The site on this bacterial single-stranded DNA-binding protein posed a mixed chemical problem: its strands and adjoining loops placed aliphatic and aromatic side chains beside polar and charged ones. A binder had to cover nonpolar surface without stranding groups that need water or a polar partner.

Target sequence: MNSVSLTGYLVANIESTEKGFVNFLLIAPRSASPGGTPRTDAIPCSCSGSEAAFAKAYLKKGSNIKVTGSIRVYGKEWCVNVNKISIGT

Starting nanobody (VHH): EVQLVESGGGLVQPGGSLRLSCAASGFTLSDYLMSWVRQAPGKGLEWVSYIFEPLNMINYADSVKGRFTISRDNSKNTLYLQMNSLRAEDTASYYCARGLVLDGDPAVWGQGTLVTVSS

All structures and binding outcomes described here were computed, not measured. Residues were numbered sequentially along each chain, not by an antibody scheme. Each step edited the best design so far, called the parent.

## Step 1: L102F+D105G

L102F+D105G, in CDR3, was predicted to destabilize the complex. In the parent, Leu102 lay against target Ile27 and Asp105 formed a salt bridge with target Arg39. The variant could not be placed reliably, so added bulk, lost charge and a looser loop all remained possible causes. The parent was kept.

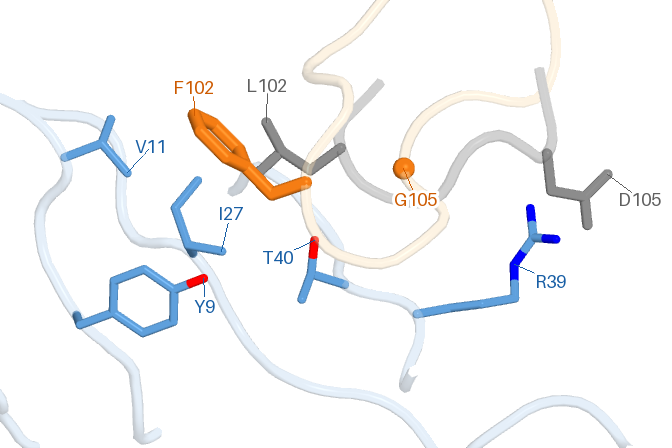
L102F+D105G near target Ile27 and Arg39, with old side chains gray, new ones orange and target residues blue. Each close-up shows one of several predicted models, with close polar atoms joined by dashes; only those that persist from model to model count as bonds in the text.

## Step 2: D31Y+L55S

When D31Y+L55S was modeled, the complex was destabilized, and the pair was dropped. CDR1 Asp31 had only grazed the target, whereas CDR2 Leu55 had packed against target Asn23, Tyr74 and Cys79. Small, polar serine would offer less packing surface, although no dependable binding geometry emerged to confirm this.

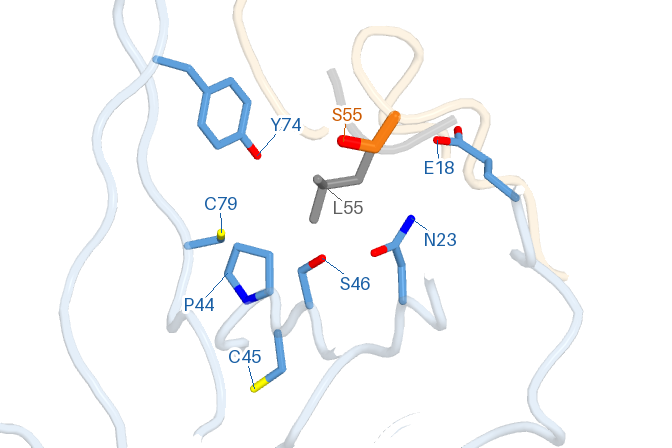
L55S, laid onto the parent's pose, near target Asn23, Tyr74 and Cys79.

## Step 3: P54W+N59H

P54W+N59H, in CDR2, was expected to impair binding and was not retained. Binder Pro54 had rested on target Tyr74, and binder Asn59 had hydrogen-bonded to the backbone of target Asn13. Either larger ring might have disturbed this fit, but the variant's placement was too uncertain to tell.

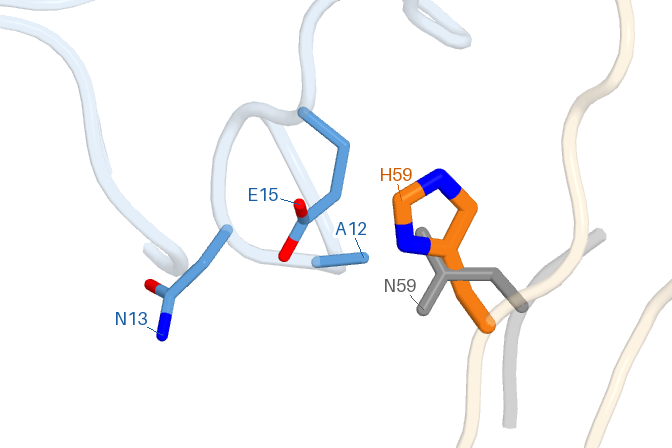
N59H beside target Ala12, Asn13 and Glu15.

## Step 4: L100F

In the L100F variant, predicted binding was stronger than in the parent. CDR3 Leu100 had only brushed target Leu25, Ile27 and Ala42, whereas phenylalanine packed against these and target Val11. The broader ring apparently filled a hydrophobic patch that leucine scarcely reached. This variant became the parent.

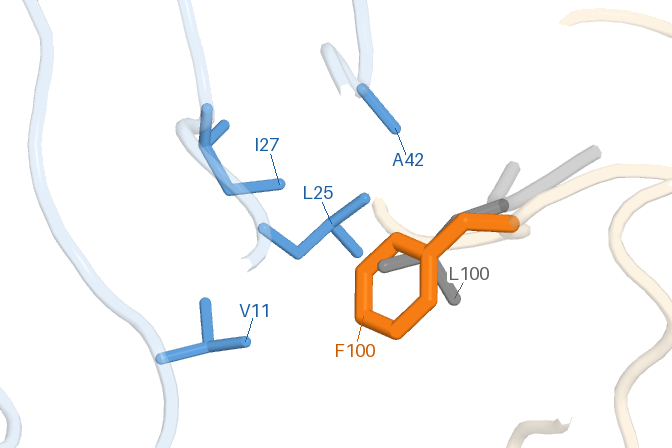
L100F among target Val11, Leu25, Ile27 and Ala42.

## Step 5: D31Y+L102V

The computed outcome of D31Y+L102V was a more stable complex, and both edits were carried forward. Binder Tyr31 lay against target Lys76, where aspartate had merely grazed target Glu77. In CDR3, Val102 settled on target Ile27, replacing leucine's glancing contacts. Either closer fit could have helped, and the result suggested that L55S had been the liability in step 2.

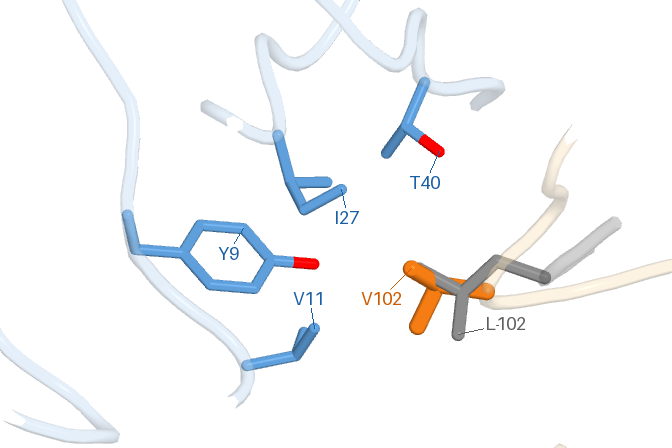
L102V near target Tyr9, Val11, Ile27 and Thr40.

## Step 6: L29V

When L29V was modeled, the stability of the complex was essentially unaffected. Neither side chain at this CDR1 position held a lasting contact with the target, and new packing between binder Pro54 and target Glu77 brought no evident benefit. Leu29 was kept.

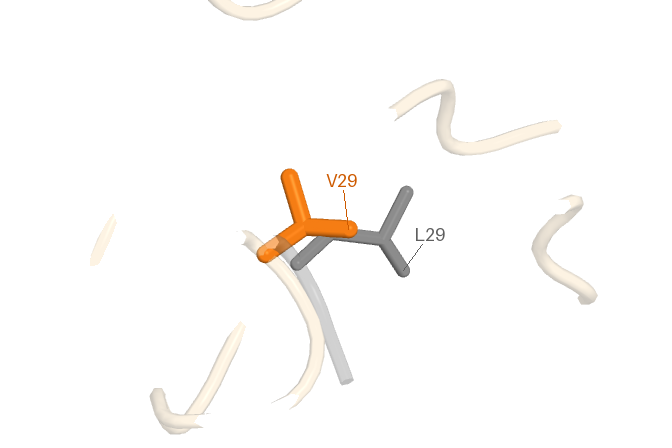
L29V, with no target residue close enough to be drawn.

## Step 7: L55R+V102Y

L55R+V102Y was predicted to impair binding severely and was discarded. Binder Leu55 had nestled among target Asn23, Pro44, Ser46, Tyr74 and Cys79, and binder Val102 against target Ile27. A partly buried arginine or an oversized tyrosine could have been costly, but no reliable model of the complex was obtained.

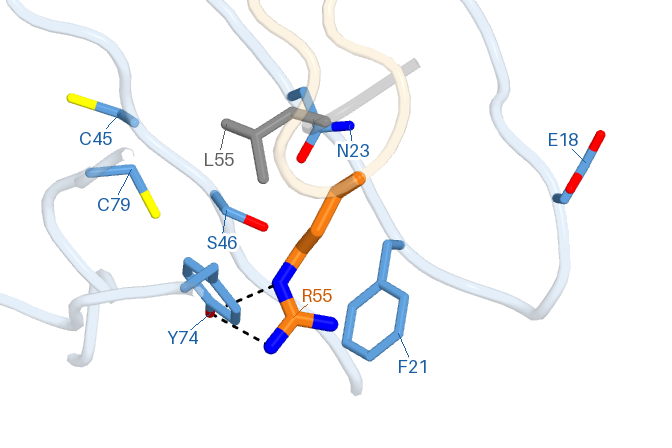
L55R near target Asn23, Ser46, Tyr74 and Cys79.

## Step 8: L33I+Y50W

In the L33I+Y50W variant, predicted binding was weaker than in the parent, which was kept. CDR1 residue 33 shifted its contact from target Leu25 to Ala42, while CDR2 Trp50 stayed on Leu25. Binder Trp47 lost its packing against target Val11, and binder Asn59 its hydrogen bond to target Asn13. The reshaped side chains may have displaced their neighbors.

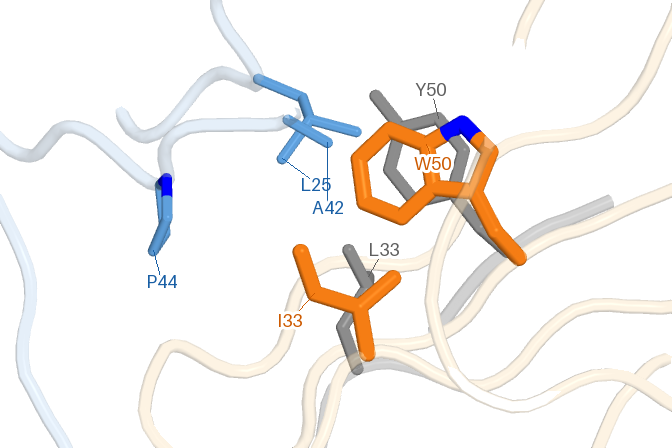
L33I+Y50W beside target Leu25, Ala42 and Pro44.

## Step 9: F100Y

F100Y was predicted to destabilize the complex greatly and was rejected. The edit added only a hydroxyl to the binder ring that covered target Val11, Leu25, Ile27 and Ala42, yet the variant had no trustworthy bound arrangement. That nonpolar patch plausibly lacked the room or the hydrogen-bond partner that a hydroxyl needs.

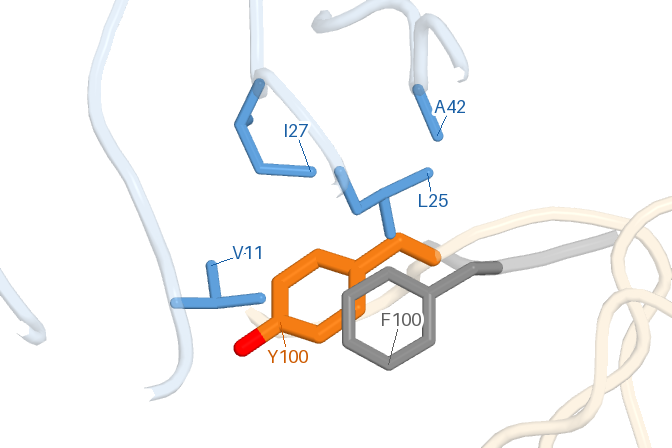
F100Y among target Val11, Leu25, Ile27 and Ala42.

## Step 10: Y31F+F52Y

Modeling Y31F+F52Y gave a less stable complex, so the parent stood. Binder Phe31 contacted target Glu77 as well as Lys76. CDR2 Tyr52 stayed on target Pro44 but traded packing against Glu77 for a hydrogen bond to the Trp78 backbone. Binder Pro54 gained target Glu77, while binder Leu55 lost target Tyr74. These mixed changes did not clearly explain the decline.

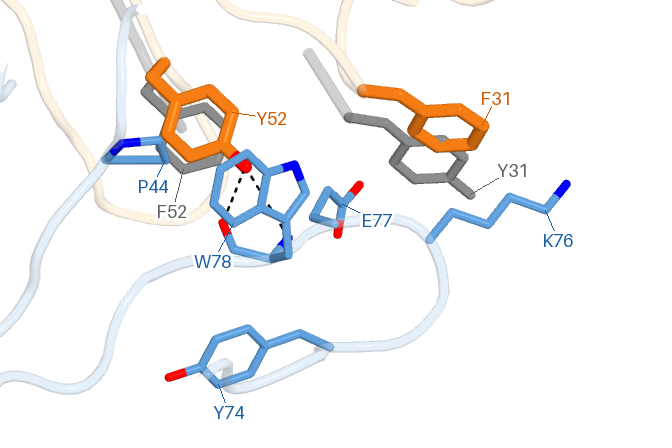
Y31F+F52Y near target Pro44, Lys76, Glu77 and Trp78.

## Step 11: Y32K+M57L

Y32K+M57L was predicted to improve binding and was carried forward. CDR1 Tyr32 had hardly reached target Glu77, whereas lysine packed against it and formed a salt bridge. CDR2 Leu57 preserved methionine's contacts with target Asn23, Phe24 and Leu25, although binder Leu55 lost target Tyr74. The charge pair was a plausible source of the gain, but neither edit was tested alone.

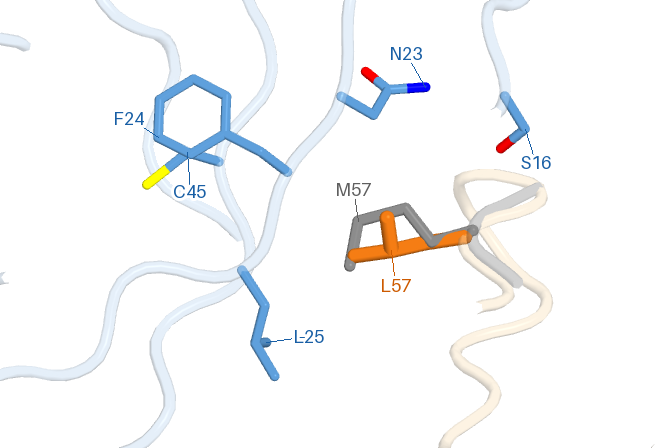
M57L beside target Asn23, Phe24 and Leu25.

## Step 12: I58L+D103E

The I58L+D103E variant was expected to bind more strongly than the parent and replaced it. CDR2 residue 58 only skimmed target Glu15 both before and after, and CDR3 Glu103 gave up aspartate's faint contact with target Arg39. The contacts did not explain the gain.

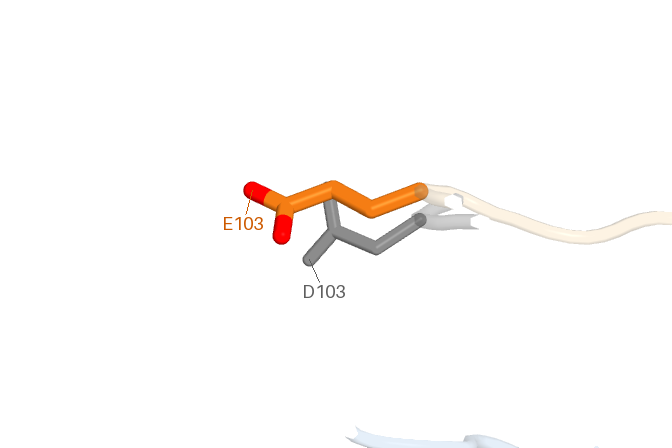
D103E, with no target residue near enough to be shown.

## Step 13: L33I+F100I

The computed outcome of L33I+F100I was a far less stable complex, and neither edit was kept. Binder Ile33 gained target Ala42, but binder Ile100 no longer reached target Val11 or Leu25. Other losses included the salt bridge from binder Lys32 and, as in step 8, the contact of binder Trp47 with Val11. Poorer coverage of the patch and branching at position 33 may both have contributed.

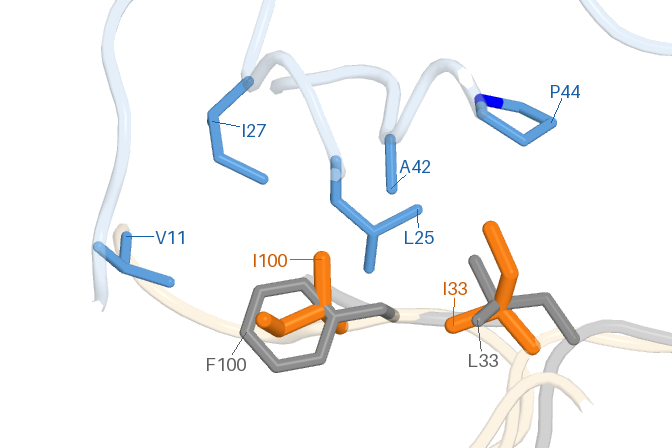
L33I+F100I near target Val11, Leu25, Ile27 and Ala42.

## Step 14: V102M+E103Y

When V102M+E103Y was modeled, the complex was destabilized, and the parent was retained. Binder residue 102 moved from target Ile27 to Val11, binder Tyr103 found target Pro38, and binder Asp105 formed a salt bridge with target Arg39. The added contacts possibly failed to offset the loss of valine's fit against Ile27.

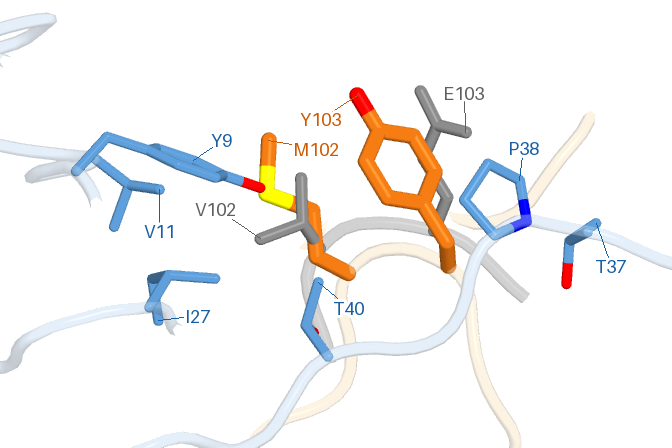
V102M+E103Y near target Val11, Ile27 and Pro38.

## Step 15: Y50D+L58W

Y50D+L58W was expected to weaken binding sharply and was set aside. Binder Tyr50 had covered target Leu25, whereas binder Leu58 was peripheral. Replacing a ring with a carboxylate beside nonpolar surface seemed the likelier cause, but the variant could not be positioned with confidence, and the tryptophan was not ruled out.

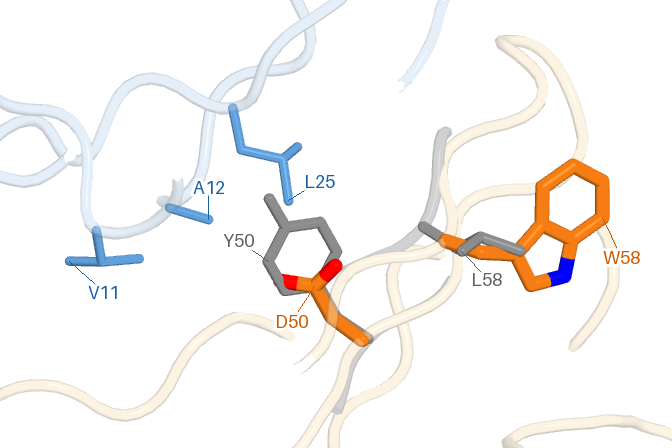
Y50D+L58W near target Val11, Ala12 and Leu25.

## Step 16: F100M

In the F100M variant, predicted binding was about as strong as in the parent. Methionine retained target Leu25, Ile27 and Ala42 but lost Val11, while the backbones of binder Val102 and Glu103 gained hydrogen bonds to target Thr40. These changes may have balanced out. Phe100 was kept.

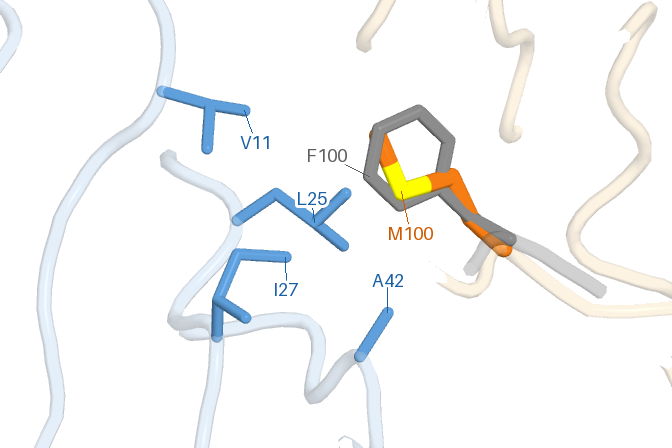
F100M among target Val11, Leu25, Ile27 and Ala42.

## Final design and target preferences

The best design carried D31Y+Y32K+M57L+I58L+L100F+L102V+D103E. It was predicted to bind far better than the starting nanobody, with moderate confidence in the modeled interface.

Final sequence: EVQLVESGGGLVQPGGSLRLSCAASGFTLSYKLMSWVRQAPGKGLEWVSYIFEPLNLLNYADSVKGRFTISRDNSKNTLYLQMNSLRAEDTASYYCARGFVVEGDPAVWGQGTLVTVSS

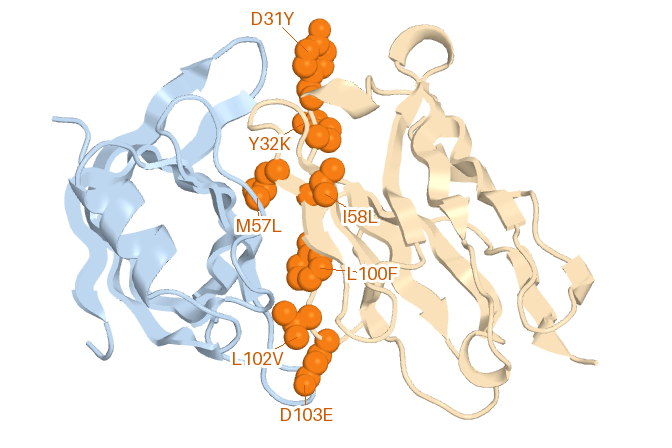
The final complex, with the target pale blue, the binder pale orange and side chains that differ from the start as orange spheres.

The predictions favored a large nonpolar side chain at binder position 100, covering target Val11, Leu25, Ile27 and Ala42. Phenylalanine outperformed leucine, and methionine did about as well as phenylalanine. Binder Leu33, Trp47, Tyr50, Leu57 and a compact Val102 extended this hydrophobic cover, while Phe52, Pro54 and Leu55 occupied the surface around target Pro44 and Tyr74. Complementary charges accompanied the packing: binder Lys32, Asp62 and Lys65 paired with target Glu77, Lys61 and Glu15, respectively. Binder Tyr31 also lay against Glu77, and binder Asn56 and Asn59 supplied hydrogen bonds.

The predictions most clearly disfavored tyrosine at binder position 100. Less certainly, because these edits came in pairs, they argued against isoleucine at 33 or 100, serine or arginine at 55, aspartate or tryptophan at 50, and bulky side chains at 102.